# Fitting a nanobody to a clostridial HEPN domain protein

The target was a HEPN domain-containing protein from Clostridia, possibly a single domain of it: MDNLEVFKYRKDALFELIKEAFIEATKAHELLFKEPNGKQNEIIAALYLNKAISLMSAARSLYLSNYEILMRQEIENIFHTFNVFESEFLSNISTGHSHQWTDLEFLKFKESVETFIV

The starting binder was a nanobody (VHH): QVQLQESGGGLVQPGGSLRLSCAASGDTSNIYAVGWYRQSPGKQRELVATIFIDGTAFHVYSVKGRFTISRENAKNAWYLQMNSLKPEDTGVYYCHASMWGLLESWGQGTQVTVSS

Co-folded model of the target and the binder:
Amino acid sequence: MDNLEVFKYRKDALFELIKEAFIEATKAHELLFKEPNGKQNEIIAALYLNKAISLMSAARSLYLSNYEILMRQEIENIFHTFNVFESEFLSNISTGHSHQWTDLEFLKFKESVETFIV
Amino acid sequence: QVQLQESGGGLVQPGGSLRLSCAASGDTSNIYAVGWYRQSPGKQRELVATIFIDGTAFHVYSVKGRFTISRENAKNAWYLQMNSLKPEDTGVYYCHASMWGLLESWGQGTQVTVSS
């Protein structure tokens, strides 16, 4: 397998993990804030967030193991915006702080993924 | 570009049923979610249901158990089955597609009227 084929394969695997994580994060965000109906929605939303965390963790492992060929500032930004969104999401659930911060950070994460992974 | 066209709206009595259809044309490969929204007279457009590309579906509390969003994989079509309709369900129903690359598309809407 030549270097271009290895790069494309690893890039595609990374992008699929990030896409899957984004979809799970979107489910979590939608369930918590667009269907705001009690503790059951919070529990299920947290489960979707946990799926997103697991997928982003796998994505980060793949990215770091292949850093020499995959490193891009746009990918660093995706990991950063997800980490901030995760922190705000958990803060909203645990303390009842305003959901406006979680909505803002979700939008930043969404934009970081959607503008890069086209 | 993706173009969406709704159909299936109409006048129905309380307790009745309707099935809305949303047909997509163009390149649908980038769609990751489709939602149904409704706009009642004098109110803002509100989400009714969402279906994601993996088949996961959410419905807002006011329609849960009565409405079901679904997808026809082979036909690039999405449906909203509306059962046990109430007068408060009256409004214009819009299909919406979310797509990678910050793209979205809206249909033109189909009128649903629930009255005795």
């Amino acid at each position: 397998m030549d270097n271009l084929e290895v790069f494309k394969y690893r890039k595609d695997a990374l992008f699929e993990l990030i896409k899957e994580a984004f979809i799970e994060a979107t489910k979590a965000h939608e369930l918590l804030f667009k269907e705001p109906n009690g503790k059951q929605n919070e529990i299920i939303a947290a489960l979707y967030l946990n799926k997103a965390i697991s997928l982003m963790s796998a994505a980060r492992s793949l990215y770091l193991s292949n850093y020499e060929i995959l490193m891009r500032q746009e990918i660093e930004n995706i990991f950063h915006t997800f980490n901030v969104f995760e922190s705000e999401f958990l803060s909203n659930i645990s303390t009842g702080h305003s959901h406006q911060w979680t909505d803002l950070e979700f939008l930043k994460f969404k934009e970081s993924v959607e503008t890069f992974i086209v | 570009q993706v173009q969406l066209q709704e159909s299936g709206g109409g006048l129905v009595q309380p307790g009745g049923s309707l099935r809305l259809s949303c047909a997509a044309s163009g390149d649908t490969s980038n769609i990751y979610a489709v939602g149904w929204y409704r706009q009642s007279p004098g109110k803002q457009r509100e989400l009714v249901a969402t279906i994601f590309i993996d088949g996961t579906a959410f419905h807002v509390y006011s329609v849960k158990g009565r409405f079901t969003i679904s997808r026809e994989n082979a036909k690039n079509a999405w449906y909203l089955q509306m059962n046990s309709l109430k007068p408060e369900d009256t409004g214009v129903y819009y299909c919406h597609a979310s797509m990678w690359g910050l793209l979205e598309s809206w249909g033109q809407g189909t009128q649903v009227t629930v009255s005795s």

The site was mostly helical, with hydrophobic target residues such as Phe22 and Leu31 set among lysines and glutamates. The nanobody's CDR1 and CDR3 loops met the target around Phe22 and Glu114, while CDR2 covered the stretch around Lys27 and Glu30. Numbering is sequential along each chain and follows no antibody scheme.

Every structure and every verdict on binding came from computational prediction, not measurement. In each round, a script mutated the best design so far, called the template.

## The CDR1 and CDR3 side

Round 1 tried Y32M in CDR1, and the variant's predicted binding fell far short of the template's. Tyr32 had rested against target Phe22 and Glu114 and hydrogen-bonded to target Lys110 and Glu114. Methionine offers neither a ring nor a hydroxyl, which may explain why the variant could not be placed reliably on the target.

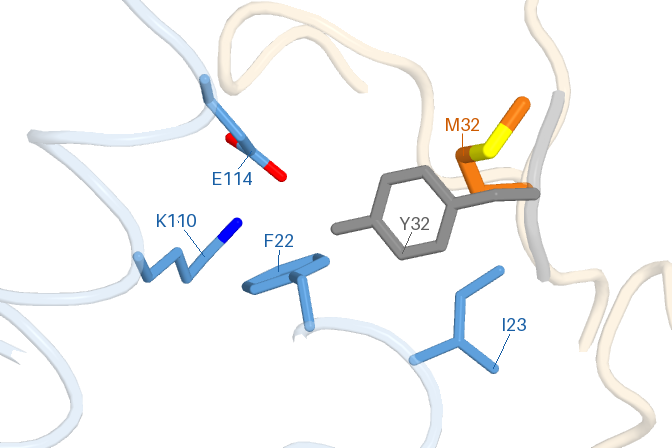
Y32M is laid onto the template's pose, with the old side chain gray, the new one orange, and target Phe22, Ile23, Lys110 and Glu114 blue. In every panel, a dashed line is a polar contact in that particular model; some don't hold up in repeat predictions, and the text doesn't count them.

In round 2, the modelled interface after L103R in CDR3 was far more stable. Leu103 had made no steady contact, and Arg103 only grazed target Glu114, so direct contacts hardly explained the gain. A positive charge may have suited this glutamate-rich part of the target. The mutation was carried into the template.

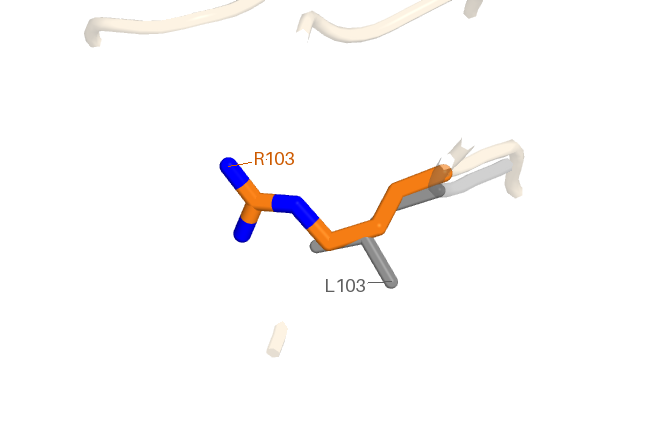
L103R is shown with no target residue near enough to draw.

## Tyr32 and the CDR2 face

Relative to the new template, Y32F+F52G in round 3 made the predicted interaction much weaker. No dependable pose emerged. Phenylalanine kept the ring of Tyr32 but lacked its hydroxyl, while glycine removed the CDR2 ring that had lain against target Thr26 and Lys27. Either loss could have been responsible.

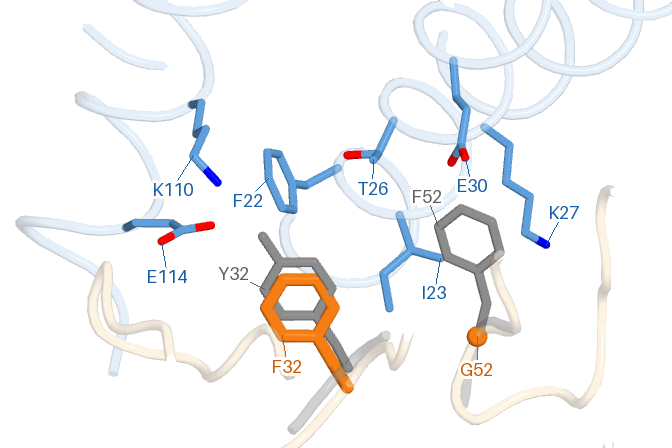
Y32F+F52G is overlaid on the template's pose beside target Phe22, Thr26, Lys27, Lys110 and Glu114.

Round 4 introduced T50H in CDR2, and predicted binding greatly underperformed the template's. Like threonine, His50 touched target Glu30 and hydrogen-bonded to it. However, framework Leu47 lost contact with that glutamate, and the hydrogen bonds from Tyr32 to target Lys110 and from the Leu102 backbone to target Glu114 disappeared. The His59 backbone gained a bond to target Glu35. The bulkier ring probably shifted the binder, preserving the local bond at the expense of distant ones.

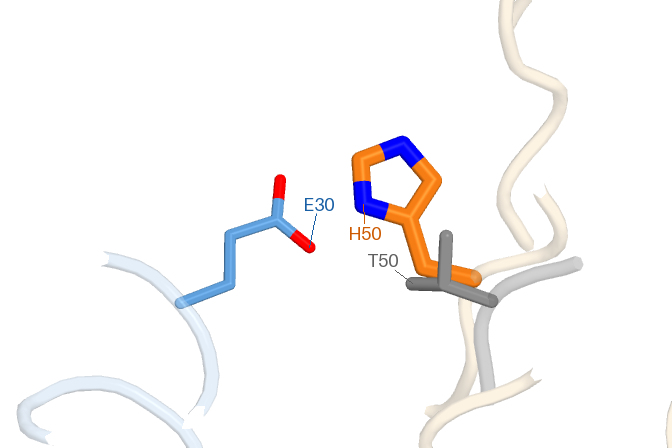
T50H is shown beside target Glu30.

After Y32F+T50R in round 5, the interface was expected to be far less stable. Arginine might in principle pair with target Glu30, the partner of Thr50, but there was no trustworthy pose to support this. Crowding at position 50 and loss of the Tyr32 hydroxyl were both possible causes.

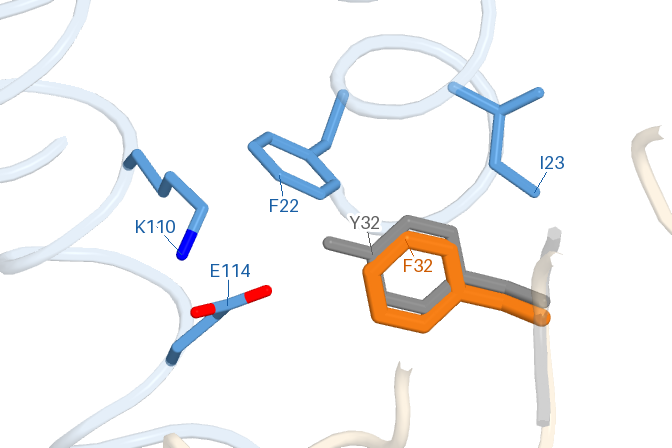
Y32F is shown with target Phe22, Ile23, Lys110 and Glu114.

In round 6, F58G in CDR2 made the computed interaction much weaker than the template's. Phe58 had spanned target Lys27, Glu30, Leu31 and Tyr48, whereas Gly58 merely brushed target Lys34. Leu47 also parted from target Glu30. New contacts from Phe52 to target Ile23 and from Trp100 to target Glu114 apparently could not compensate for uncovering the hydrophobic patch.

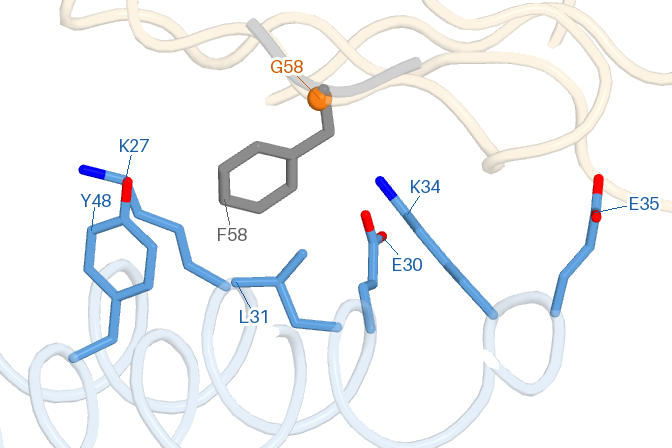
F58G is shown among target Lys27, Glu30, Leu31, Lys34 and Tyr48.

The Y32I+T50N variant of round 7 trailed the template by a wide margin in predicted binding. Ile32 only skimmed target Phe22, Ile23 and Glu114, without tyrosine's hydrogen bonds. Asn50 still bonded to target Glu30 but lacked threonine's close packing, and the backbone bond between Gly101 and target Glu114 was lost. Both ends of the interface seemed to loosen, so neither mutation could be singled out.

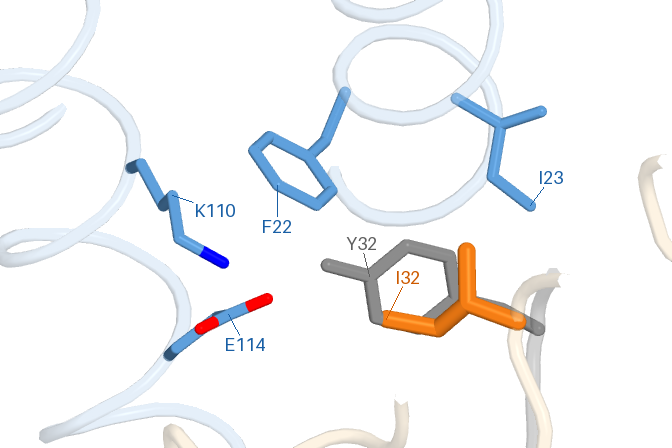
Y32I is shown near target Phe22, Ile23, Lys110 and Glu114.

Round 8 combined Y32M+R103Y, leaving a far less stable predicted interface. The variant had no well-defined placement. It gave up both the Tyr32 contacts and the positive charge near target Glu114. Because Y32M had already been damaging alone, the result said little about tyrosine at position 103.

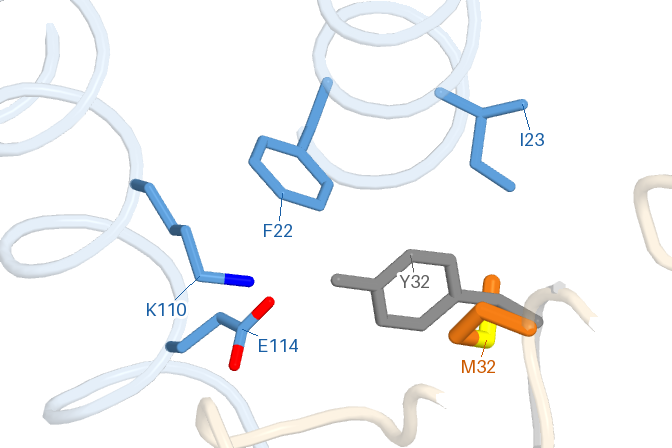
Y32M is superimposed on the template's pose with target Phe22, Ile23, Lys110 and Glu114.

Compared with the template, T50G+H59L in round 9 greatly weakened the modelled interaction. Glycine removed the side chain that had bonded to target Glu30, and leucine replaced a CDR2 histidine that had lightly touched target Glu35. Thr50 had more to lose, but the pose was uncertain and the two effects could not be separated.

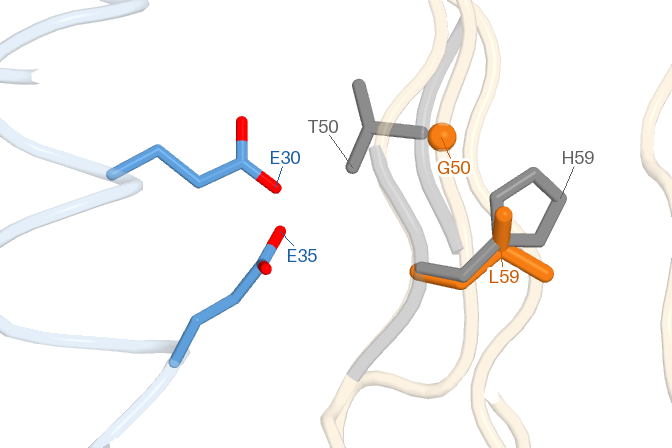
T50G+H59L is laid onto the template's pose beside target Glu30 and Glu35.

Round 10 tried F58W, whose computed binding was far poorer than the template's. Trp58 kept contact with target Glu30 and Leu31 but no longer lay against target Lys27 or Tyr48. In the framework, Val60 reached target Glu35 while Leu47 left target Glu30. Taken with the glycine result, this suggested that the patch needed covering but could not comfortably seat a large indole ring.

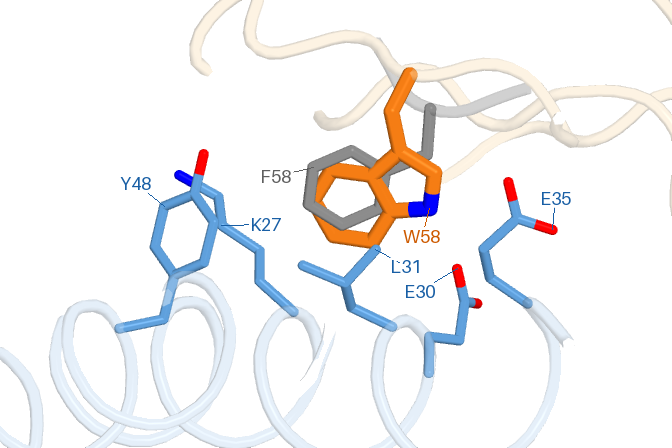
F58W is shown with target Lys27, Glu30, Leu31, Glu35 and Tyr48.

## Phe52 and the CDR3 backbone

The interface after F52P+G101R, in round 11, was predicted to be much less stable. No convincing pose was found. Proline removed the ring covering target Thr26 and Lys27 and may have distorted CDR2. In CDR3, Gly101 had bonded backbone to backbone with target Glu114, a close approach that arginine could have obstructed.

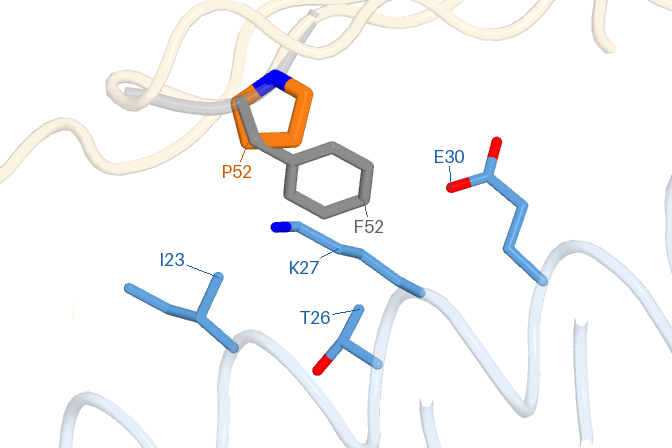
F52P is overlaid on the template's pose near target Ile23, Thr26, Lys27 and Glu30.

In round 12, F52L+T56A made the expected interaction far weaker than the template's. Leu52 retained contact with target Thr26 but not Lys27. Ala56, also in CDR2, still touched that lysine but could not supply threonine's hydrogen bond. Elsewhere, Tyr32 lost its bond to target Lys110, and target Glu30 lost both its bond to Thr50 and its contact with Leu47. A new salt bridge from binder Lys64 to target Glu35 did not make up the difference.

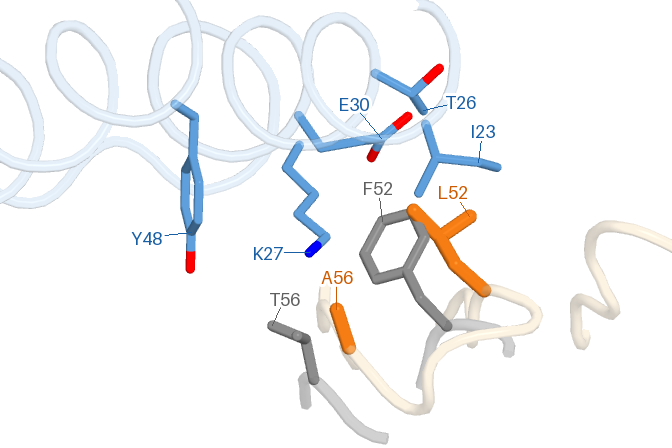
F52L+T56A is shown with target Ile23, Thr26, Lys27, Glu30 and Tyr48.

Round 13 brought F52S+R103H, and modelled binding again fell well below the template's. The binder's position was unresolved. Serine is too small and polar to mimic Phe52 against target Thr26 and Lys27, and histidine, usually neutral, would offer little of arginine's charge near target Glu114. Both may have mattered.

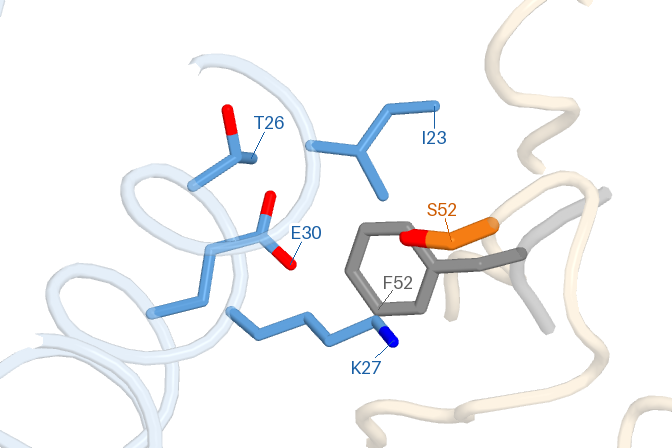
F52S is shown beside target Ile23, Thr26, Lys27 and Glu30.

With Y32Q+G101Q in round 14, the computed interface was far less stable. Again there was no reliable pose. Glutamine can form hydrogen bonds, but at position 32 it offered no ring for target Phe22, and at position 101 it added bulk where the binder had approached the backbone of target Glu114. The template still carried only L103R.

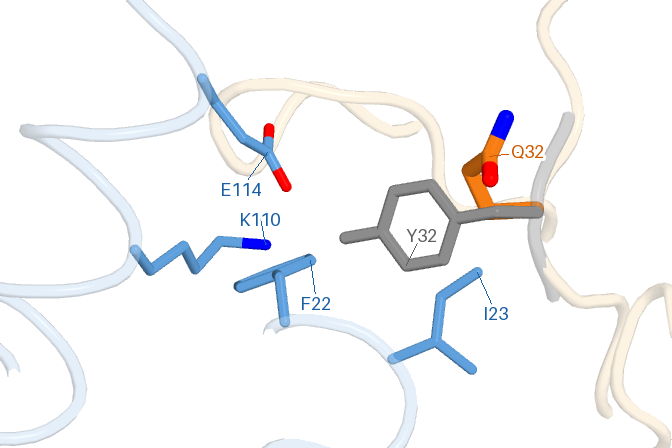
Y32Q is laid onto the template's pose with target Phe22, Ile23, Lys110 and Glu114.

## The hydrophobic contacts at positions 58 and 102

Relative to the template, F58L+L102F in round 15 made the predicted interaction stronger. Leu58 stayed against target Lys27 and Leu31 while giving up target Glu30 and Tyr48. In CDR3, Phe102 kept leucine's contacts with target Glu111, Glu114 and Thr115, including the backbone bond to Glu114, and extended to target Lys110. Its broad ring plausibly suited the carbon-rich stems of these polar side chains. Framework Val60 and Tyr61 also settled against target Glu35 and Gln40, respectively. Both mutations joined the template.

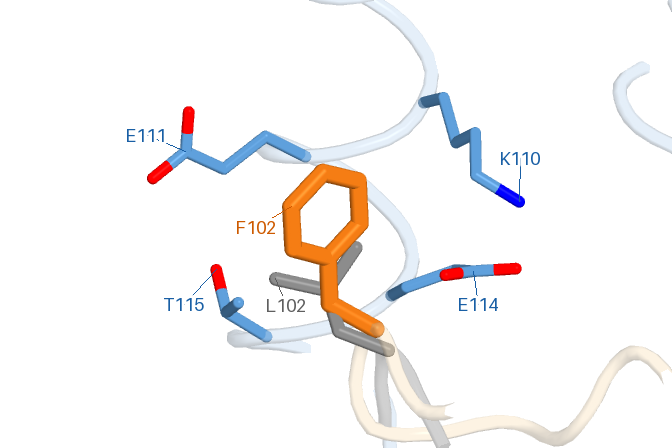
L102F is shown against target Lys110, Glu111, Glu114 and Thr115.

The L58I variant of round 16 underperformed this template in predicted binding. Ile58 touched target Lys27 and Leu31 just as leucine had, but the Val60 and Tyr61 contacts vanished. Isoleucine branches closer to the backbone, which may have changed how the neighbouring framework approached the target.

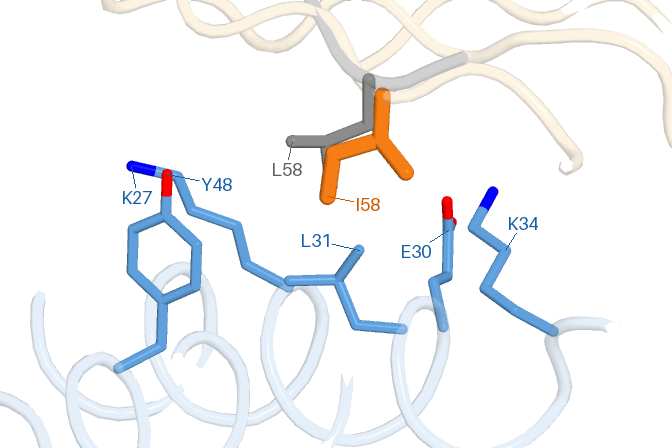
L58I is shown among target Lys27, Glu30, Leu31, Lys34 and Tyr48.

After L58F+S98D in round 17, the modelled interface was much less stable. Yet Phe58 added target Glu30, Glu35 and Tyr48 to leucine's contacts, and Asp98 in CDR3 formed a salt bridge with target Lys110, where serine had had no steady partner. Tyr61 lost target Gln40, but the contacts did not readily explain so large a drop. Stripping water from an aspartate near an acidic surface may have cost more than the bridge returned.

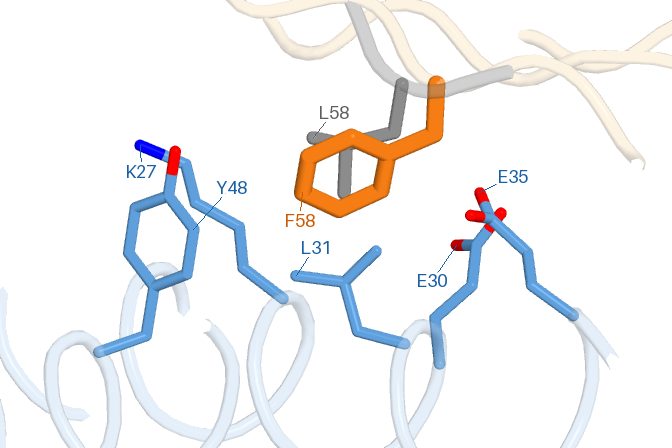
L58F is shown with target Lys27, Glu30, Leu31, Glu35 and Tyr48.

In round 18, L58F alone made the computed interaction weaker than the template's. The ring regained target Glu30 and Tyr48, but Tyr61 left target Gln40, and target Glu114 lost its packing with Tyr32 and its backbone bond with Gly101. Leucine was therefore preferred when Phe102 was present, perhaps because it let the rest of the binder sit better. The milder drop than in round 17 also suggested that S98D had done harm of its own.

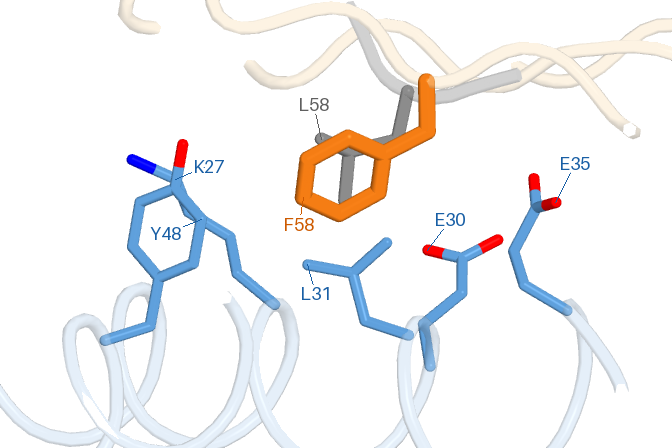
L58F is shown beside target Lys27, Glu30, Leu31, Glu35 and Tyr48.

## The whole interface

The best design was F58L+L102F+L103R, predicted to bind far better than the start, with a confidently modelled interface: QVQLQESGGGLVQPGGSLRLSCAASGDTSNIYAVGWYRQSPGKQRELVATIFIDGTALHVYSVKGRFTISRENAKNAWYLQMNSLKPEDTGVYYCHASMWGFRESWGQGTQVTVSS

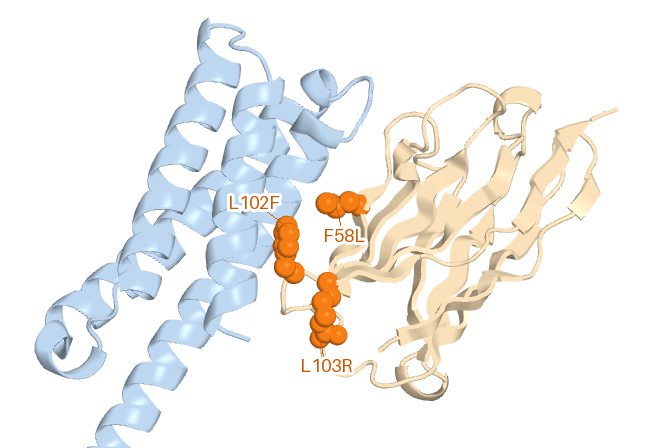
The final complex is shown with the target pale blue, the binder pale orange and the side chains that differ from the start as orange spheres.

Around target Phe22 and Glu114, the predictions favored a ring with a hydrogen-bonding hydroxyl at binder position 32. Nearby, Trp100, which was never varied, covered target Lys19, Phe22 and Ile23, and Gly101 and Phe102 held target Glu114 through their backbones. A large hydrophobic side chain suited position 102, although phenylalanine's own contribution was not established. Arginine was strongly favored over leucine at position 103, possibly for its charge.

Along CDR2, the predictions favored a compact hydrogen-bond donor, Thr50, facing target Glu30, and a medium-sized hydrophobic residue, Leu58, against target Lys27 and Leu31. That lysine was also held by the Phe52 ring, a salt bridge from Asp54 and a hydrogen bond from Thr56. Framework Leu47, Val60 and Tyr61 extended this face.

The predictions argued against replacing Tyr32, enlarging Thr50, putting glycine or tryptophan at position 58, or adding an acid at position 98. Changes to Phe52, Thr56 and Gly101 also fared poorly, though each was tried only alongside another mutation. An extra contact or salt bridge was no guarantee of better predicted binding, and the favored side chains were those that let both ends of the interface stay engaged.